Client: The target is a PqqD family protein from Enterobacterales: MNEKFFFISEDVKWKEVNESIIIDPDYALNSTAAFVFKRITDGLSNLQIADALSMEFDADISVITADLEDLLQDMQEEKIIKEATQRN

The starting antibody Fv, numbered sequentially along each chain, is: VH: QVQLVQSGAEVKKPGASVKVSCKGSGYHFFFNSNHWVRQAPGQRLEWIGEIEPISGKTYYNQKFKGRVTLTVDISASTAYMELSSLRSEDTAVYYCARDLSKFIERYLQLVWGQGTLVTVSS VL: DVVMTQSPLSLPVTPGEPASISCRSSQSLLDIFGDNALNWYLQKPGQSPQLLIYGASNRASGVPDRFSGSGSGTDFTLKISRVEAEDVGVYYCMQYVELPFTFGQGTKVEIK

Folding the sequences together gives this model.
């Protein structure tokens, strides 16, 4: 998995409620996706997020990496996040 | 897509325990809750509980709390339900089900395994 | 617990005719998004349940358009515009507005 950085799309409105992330108007992220989303707002790369997930949960990094790649792709397709370019 | 394959039928005596496995296929195992539901002969479907795989957080129907334990083996993509202190009224088909709602908790969309018959008899 | 009540419990139908199944809840199923947390499942003979309708009115992927769901709050309806032989089985409504999730008694649809 190549290191990539993401940011929250400018037109996404969101708030945190009790560790949950609510994206206006249509979405509540589940707890695991909210964990990932918060790390994106903190500026962590996909590799750093995978490490954070592995440390927080006793799980094989290779399995986490595959599911994280799928989650990040899904969040991009839903236009919640964008991959940072080298200029950003 | 997501497929759920459960362990085979079990015959148990009262007072024993049973552990049913549910192996999923798909890359979204960590981010989709696994649910368990049972159906006794001639009875309605009954929700037992759910587990969030990566966090390990569980929610149980109060009816089963104390007798049921839900676990996951993330590396094996397998969820487990263990029911202890079995009684004859626990005879049922036990289903695992996976929430297809990926990372969004707006709608619950369950896909079900084939079911596991657990028979409790003396 | 939220009590789910289906009517009728047995529904013999003639192929090609419409069918309608009612589901009533003991409390409102409206969630924080203003959506109705109500699903319909079909359990065909010898099979596990399969999702037909989610959120009261949305057809699941691959479900024929002869199936439709409607209703809000506490009263919900599943309609089959023209019943086919493959539609036989037991239909269940399920609420997911609060834990524990609960199901109706089931409506057995069979061909006359």
């Amino acid at each position: 998995m190549n290191e990539k950085f993401f940011f929250i799309s400018e037109d996404v409105k969101w708030k945190e409620v009790n560790e949950s992330i609510i994206i206006d108007p249509d979405y509540a992220l589940n707890s695991t996706a909210a964990f990932v989303f918060k790390r994106i707002t903190d500026g962590l790369s996909n590799l750093q997020i995978a490490d954070a997930l592995s440390m927080e949960f006793d799980a094989d990094i290779s399995v986490i990496t595959a599911d994280l790649e799928d989650l990040l792709q899904d969040m991009q397709e839903e236009k919640i996040i964008k991959e940072a370019t080298q200029r950003n | 897509q997501v497929q759920l394959v459960q362990s085979g039928a079990e015959v148990k005596k009262p007072g024993a325990s049973v552990k049913v496995s549910c192996k999923g296929s798909g890359y979204h195992f960590f981010f989709n809750s696994n649910h368990w539901v049972r159906q006794a002969p001639g009875q309605r479907l009954e929700w037992i509980g759910e587990i969030e795989p990566i966090s390990g957080k569980t929610y149980y129907n109060q009816k089963f709390k104390g007798r049921v334990t839900l676990t996951v083996d993330i590396s094996a993509s397998t969820a487990y339900m263990e029911l202890s202190s079995l009684r004859s009224e626990d005879t049922a088909v036990y289903y695992c089900a996976r929430d297809l709602s990926k990372f969004i908790e707006r709608y619950l969309q369950l896909v079900w395994g084939q079911g596991t018959l657990v028979t409790v008899s003396s | 617990d939220v009590v789910m009540t289906q009517s009728p419990l047995s529904l013999p139908v003639t192929p090609g005719e419409p069918a309608s199944i009612s589901c009533r809840s003991s409390q409102s199923l409206l969630d924080i998004f203003g959506d109705n947390a109500l699903n319909w499942y079909l359990q065909k003979p010898g099979q596990s349940p399969q999702l037909l309708i989610y959120g009261a009115s949305n057809r699941a992927s691959g479900v024929p358009d002869r199936f439709s769901g409607s209703g809000s709050g506490t009263d919900f309806t599943l309609k089959i515009s023209r019943v086919e032989a493959e539609d036989v089985g037991v239909y269940y409504c399920m609420q997911y507005v609060e834990l524990p999730f609960t199901f109706g008694q089931g409506t057995k649809v069979e061909i006359k």

Consultant: Every structure and outcome here is a model's prediction, not an experimental result.

Client: In the first trial, could heavy-chain Phe30 to Glu and Phe103 to Tyr boost binding? Phe30 touches target Val63 and Asp67; Phe103 sits among target Leu29, Leu71, Met75 and Ile80.

Consultant: No, they likely reduce binding. No reliable pose emerges. Both add polarity beside hydrophobic residues, which may be the cost.

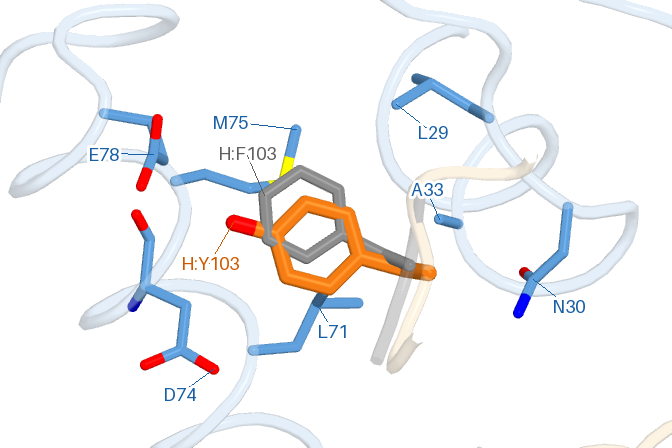
Heavy-chain Phe103 to Tyr near target Leu29, Leu71 and Met75, with the old side chain gray, the new orange and the target blue. Here and below, any dashes link polar atoms that lie close in one sampled model; a bond that most other predictions lack is treated as absent in the text.

Client: Next come heavy-chain His28 to Ser, Ile54 to Leu and Glu105 to Asp. His28 touches target Asp70, Ile54 meets target Thr32 and Phe57, and Glu105 pairs backbones with target Ala28. Gain, loss, or wash?

Consultant: A predicted wash. Leu54 keeps both contacts, while Ser28 and Asp105 only graze the target.

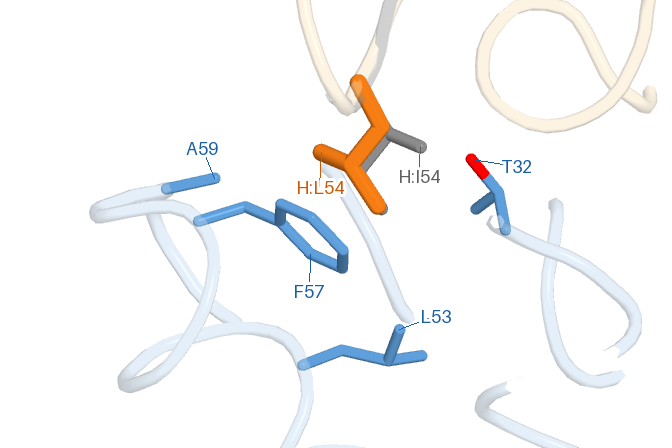
Heavy-chain Ile54 to Leu beside target Thr32 and Phe57.

Client: Does heavy-chain Phe30 to Leu, beside target Val63 and Asp67, plus Ile54 to Leu, beside target Phe57, give a tighter hold?

Consultant: Seemingly yes, by prediction, so this becomes the parent sequence. Leu30 keeps the backbone hydrogen bond to target Asp67 and adds target Ile64, though heavy-chain Lys102 loses its salt bridge to target Asp74. Leucine may fit this helix better, but its effect isn't isolated.

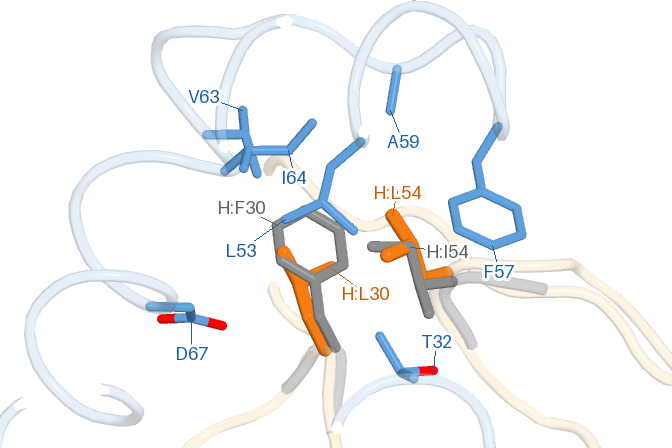
Heavy-chain Phe30 to Leu and Ile54 to Leu near target Phe57, Val63 and Ile64.

Client: Comment on heavy-chain Leu54 to Tyr, Phe103 to Asp and Ile104 to Val. The old residues touch target Phe57, the patch around Met75, and Tyr27, respectively.

Consultant: They strongly disfavour predicted binding, leaving the pose uncertain. Burying aspartate's charge in a hydrophobic patch is a plausible cause.

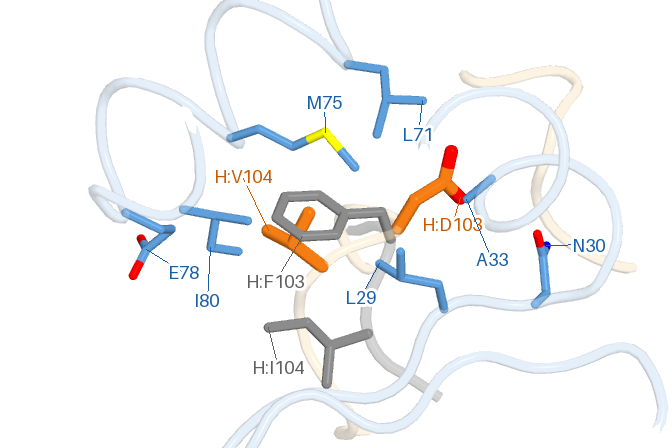
Heavy-chain Phe103 to Asp and Ile104 to Val near target Leu29, Met75 and Ile80.

Client: Could heavy-chain Phe31 to Tyr and Ser55 to Val boost binding? Phe31 lies against target Thr32, Asp67, Leu68 and Leu71, and Ser55 against target Phe57.

Consultant: No, predicted binding stays level. Tyr31 trades target Asp67 and Leu68 for a hydrogen bond to target Asp74, and Val55 adds target Ser31. Gains and losses may cancel.

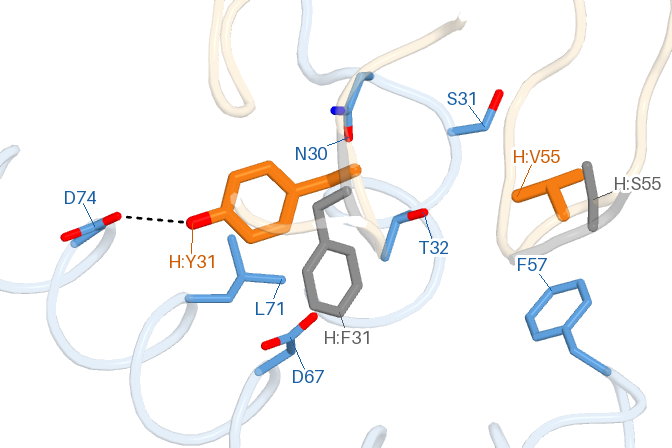
Heavy-chain Phe31 to Tyr and Ser55 to Val near target Phe57, Leu71 and Asp74.

Client: Quick check on heavy-chain Glu52 to Ser and Ser55 to Trp: gain, loss, or wash? Glu52 hydrogen-bonds to target Ser31; Ser55 touches target Phe57.

Consultant: A predicted loss. Trp55 covers more surface, including target Phe35, but Ser52 has no lasting contact, and heavy-chain Phe29 loses its backbone bond to target Asp67. Serine may be too short to replace glutamate.

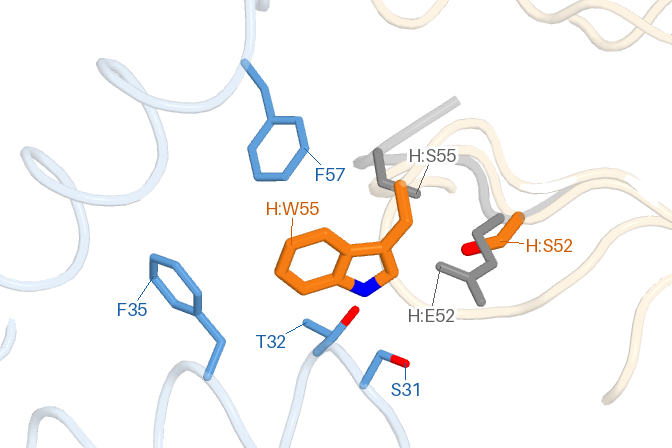
Heavy-chain Glu52 to Ser and Ser55 to Trp near target Ser31, Phe35 and Phe57.

Client: Do heavy-chain Leu30 to Lys and Phe31 to Asn tighten the hold? Both old residues rest on the target helix carrying Ile64, Asp67 and Leu71.

Consultant: Seemingly not; the modelled grip loosens. Lys30 forms a salt bridge with target Asp70 but leaves target Val63 and Ile64, and Asn31 hardly makes contact. Lost hydrophobic packing probably outweighs the new charge pair.

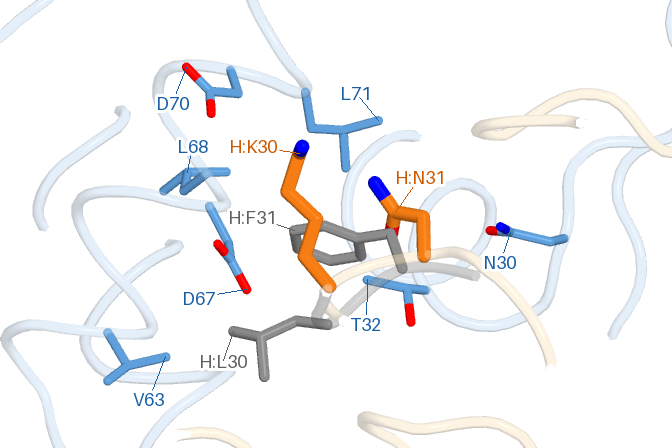
Heavy-chain Leu30 to Lys and Phe31 to Asn near target Asp67, Asp70 and Leu71.

Client: Comment on heavy-chain Phe103 to Val and Ile104 to Pro. Phe103 occupies the target's Leu29 and Met75 patch; Ile104 touches target Tyr27.

Consultant: They favour predicted binding and enter the parent sequence. Val103 keeps target Met75 and Ile80 and adds target Tyr27. Pro104 touches target Leu29 and pairs backbones with target Ala28, while heavy-chain Lys102 gains a salt bridge to target Glu77. Proline may stiffen the loop in a suitable shape.

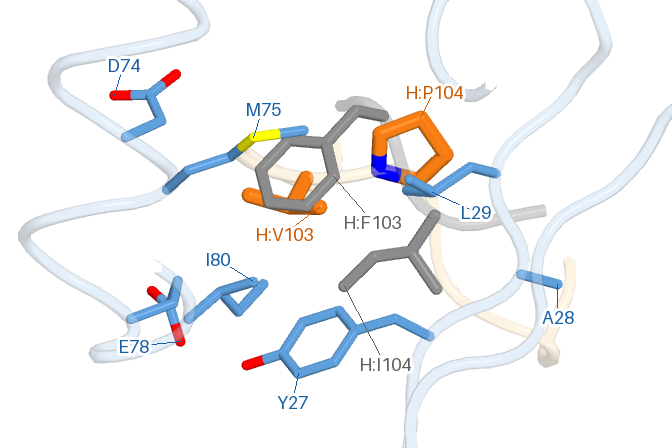
Heavy-chain Phe103 to Val and Ile104 to Pro near target Tyr27, Ala28 and Met75.

Client: Could heavy-chain Leu30 to Gln and Phe31 to Val boost binding? Leu30 touches target Ile64 and Asp67; Phe31 now nestles among target Val36, Leu53, Leu68 and Leu71.

Consultant: No, predicted binding falls sharply, with no dependable pose. Glutamine may be too polar, or valine too small.

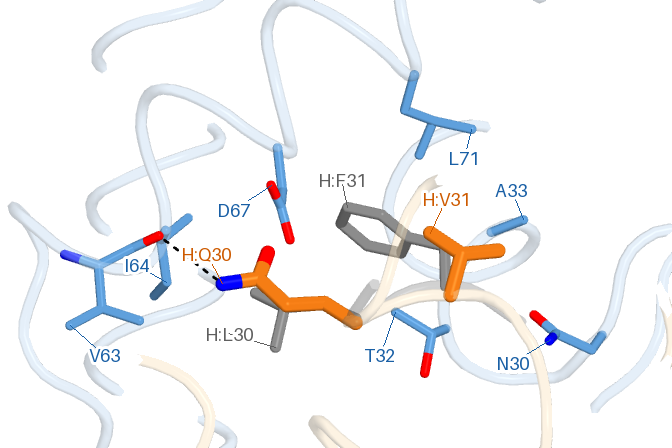
Heavy-chain Leu30 to Gln and Phe31 to Val near target Ile64, Asp67 and Leu71.

Client: Gain, loss, or wash for heavy-chain Tyr27 to Phe and Glu52 to Gly? That tyrosine brushes target Asp67, and Glu52 bonds to target Ser31.

Consultant: A large predicted loss. Neither replacement stays in contact. Both trials removing Glu52 fare badly, suggesting its hydrogen bond matters, though neither isolates it.

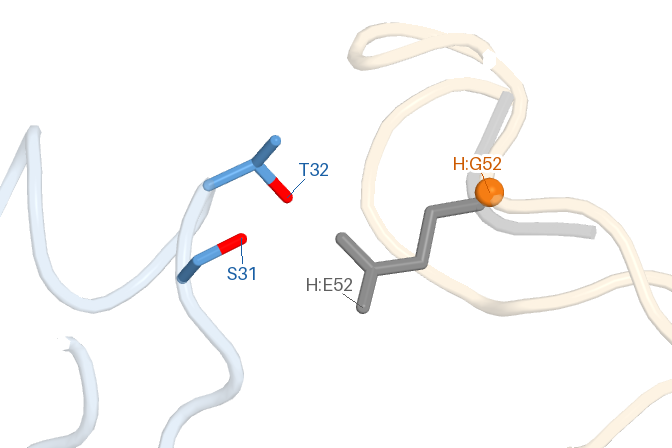
Heavy-chain Glu52 to Gly beside target Ser31 and Thr32.

Client: Does the variant with heavy-chain Leu30 to Arg and Lys57 to Leu hold on more tightly? Leu30 touches target Ile64 and Asp67; Lys57 forms a salt bridge with target Glu19.

Consultant: Seemingly not; its predicted grip loosens. Arg30 keeps the packing and adds a salt bridge to target Asp67, while Leu57 merely skims target Ser31. Losing the bridge to target Glu19 may be responsible.

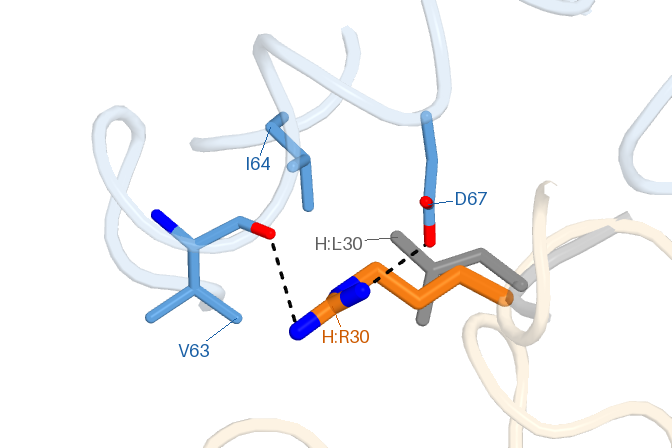
Heavy-chain Leu30 to Arg beside target Val63, Ile64 and Asp67.

Client: Comment on heavy-chain Tyr27 to Lys, Leu54 to Val and Glu105 to Met. The first residue brushes target Asp67, the second meets target Thr32 and Phe57, and the third touches the target's Tyr27.

Consultant: They strongly disfavour predicted binding. Lys27 pairs with target Asp74, Val54 keeps both contacts, and Met105 adds target Asp26. Heavy-chain His28 loses target Asp67 and heavy-chain Phe31 loses target Leu53, but the contacts don't explain so large a drop.

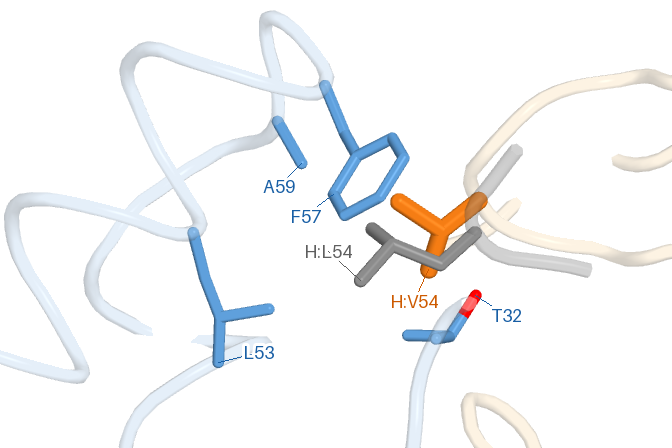
Heavy-chain Leu54 to Val near target Thr32, Leu53 and Phe57.

Client: Could heavy-chain Gln109 to Leu boost binding? Gln109 has no stable contact with the target.

Consultant: Yes, it boosts predicted binding and joins the parent sequence. Leu109 has no stable contact either, yet heavy-chain Ser33 gains a hydrogen bond to target Asn30, and heavy-chain Glu52 one to target Ser31's backbone, while packing shifts elsewhere. The effect is presumably indirect, perhaps through loop shape.

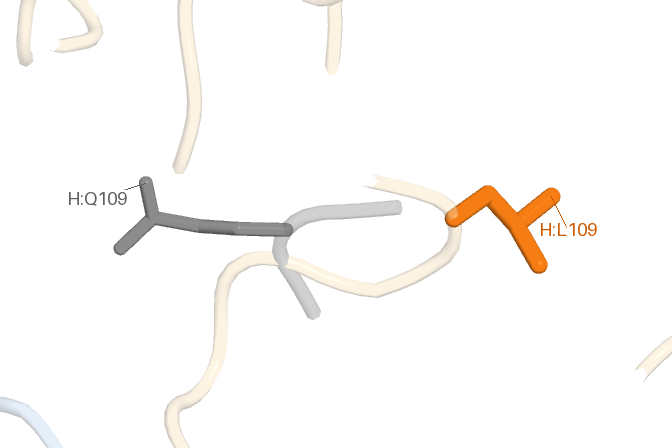
Heavy-chain Gln109 to Leu, with the old binder laid onto the new pose and no target residue close enough to draw.

Client: Quick check on heavy-chain Val103 to Phe and Pro104 to Ile: gain, loss, or wash? Val103 touches target Tyr27, Asp74, Met75 and Ile80; Pro104 touches target Leu29 and Ala33.

Consultant: A predicted loss. Phe103 reaches target Leu29, Met75 and Ile80, but Ile104 only grazes target Ala28. This reversal supports valine and proline as a pair, without separating them.

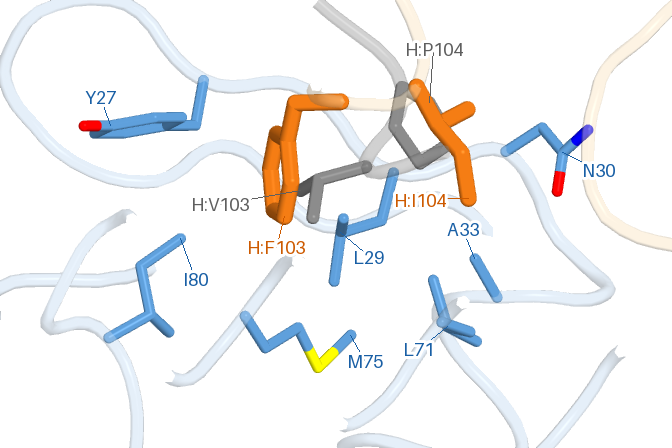
Heavy-chain Val103 to Phe and Pro104 to Ile near target Tyr27, Leu29 and Met75.

Client: Does heavy-chain Ser55 to Val alone, beside target Phe57, tighten the hold?

Consultant: Seemingly not; the modelled grip loosens greatly. Val55 adds target Thr32, while heavy-chain Val103 loses target Met75. This substitution was tolerated alongside heavy-chain Phe31 to Tyr in an earlier parent sequence, so its cost seems to depend on context. The contacts don't explain its size.

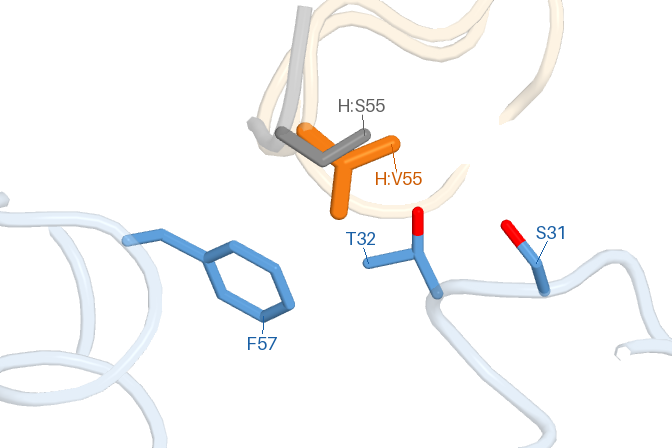
Heavy-chain Ser55 to Val beside target Ser31, Thr32 and Phe57.

Client: Comment on heavy-chain His28 to Ser and Glu105 to Arg, with light-chain Asp35 to Asn. His28 touches target Asp67, Glu105 touches target Tyr27, and Asp35 lies near target Asp24.

Consultant: They favour predicted binding and are carried forward. Ser28 hydrogen-bonds to target Asp67, Arg105 forms a salt bridge with target Asp26, and Asn35 bonds to target Asp24 and the backbone of target Pro25. Removing negative charge beside this acidic loop probably helps, though no substitution earns sole credit.

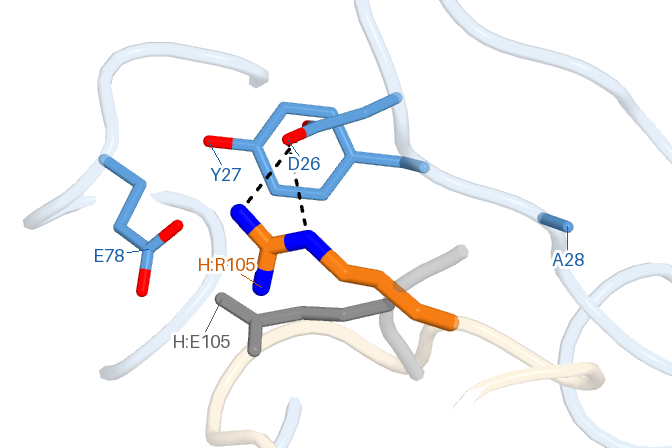
Heavy-chain Glu105 to Arg near target Asp26 and Tyr27.

Client: Could heavy-chain Leu30 to His and Pro104 to Val, with light-chain Phe33 to Tyr, boost binding? Leu30 touches target Val63, Ile64 and Asp67, Pro104 pairs backbones with target Ala28, and Phe33 covers target Lys13, Trp14 and Ile22 through Asp24.

Consultant: No, predicted binding drops steeply. His30 adds a hydrogen bond to target Asp67 but loses target Ile64, Val104 loses the backbone bond, and Tyr33 retains only target Ile22. Packing lost at several sites is the likely cause.

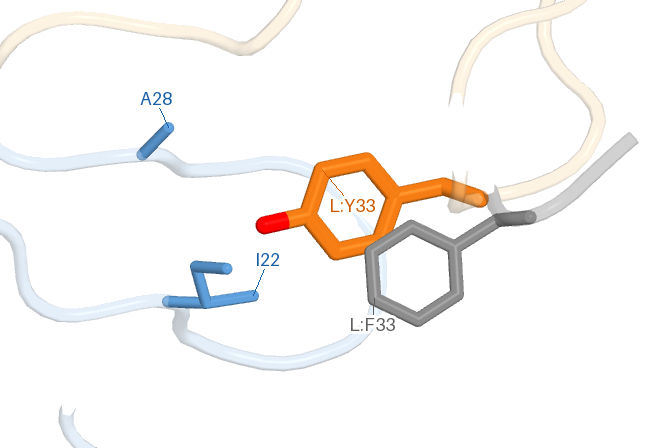
Light-chain Phe33 to Tyr near target Ile22 and Ala28, with the old binder laid onto the new pose.

Client: Which design is best overall?

Consultant: It carries heavy-chain Ser28, Leu30, Leu54, Val103, Pro104, Arg105 and Leu109, plus light-chain Asn35. With a confidently modelled interface, it is predicted to bind far better than the start. Its sequence is: VH: QVQLVQSGAEVKKPGASVKVSCKGSGYSFLFNSNHWVRQAPGQRLEWIGEIEPLSGKTYYNQKFKGRVTLTVDISASTAYMELSSLRSEDTAVYYCARDLSKVPRRYLLLVWGQGTLVTVSS VL: DVVMTQSPLSLPVTPGEPASISCRSSQSLLDIFGNNALNWYLQKPGQSPQLLIYGASNRASGVPDRFSGSGSGTDFTLKISRVEAEDVGVYYCMQYVELPFTFGQGTKVEIK

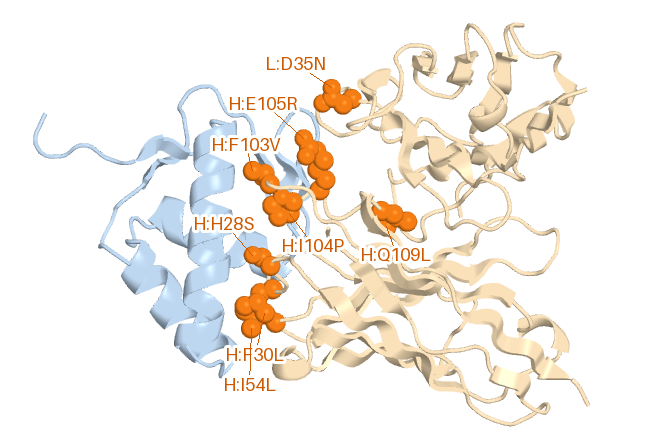
The final complex, with the target pale blue, the binder pale orange and side chains differing from the start as orange spheres.

Client: What does this target want from a binder?

Consultant: The predictions favour hydrophobic packing on its helices: heavy-chain Leu30 against target Val63 and Ile64, an aromatic ring at heavy-chain 31 by target Leu71, and heavy-chain Leu54 against target Phe57. Heavy-chain Val103 and Pro104 together suit target Met75 and the strand around target Ala28, while light-chain Phe33 covers target Trp14 and Ile22.

Among polar contacts, they favour heavy-chain Glu52 at target Ser31, and positive or neutral partners for the target's acids: heavy-chain Lys57 for target Glu19, heavy-chain Arg105 for target Asp26, and light-chain Asn35 for target Asp24.

Mostly on evidence from combined substitutions, they discourage polar residues at heavy-chain 30 and 103, small ones at 31 and 52, and added bulk at 55. Extra contacts alone don't ensure better predicted binding.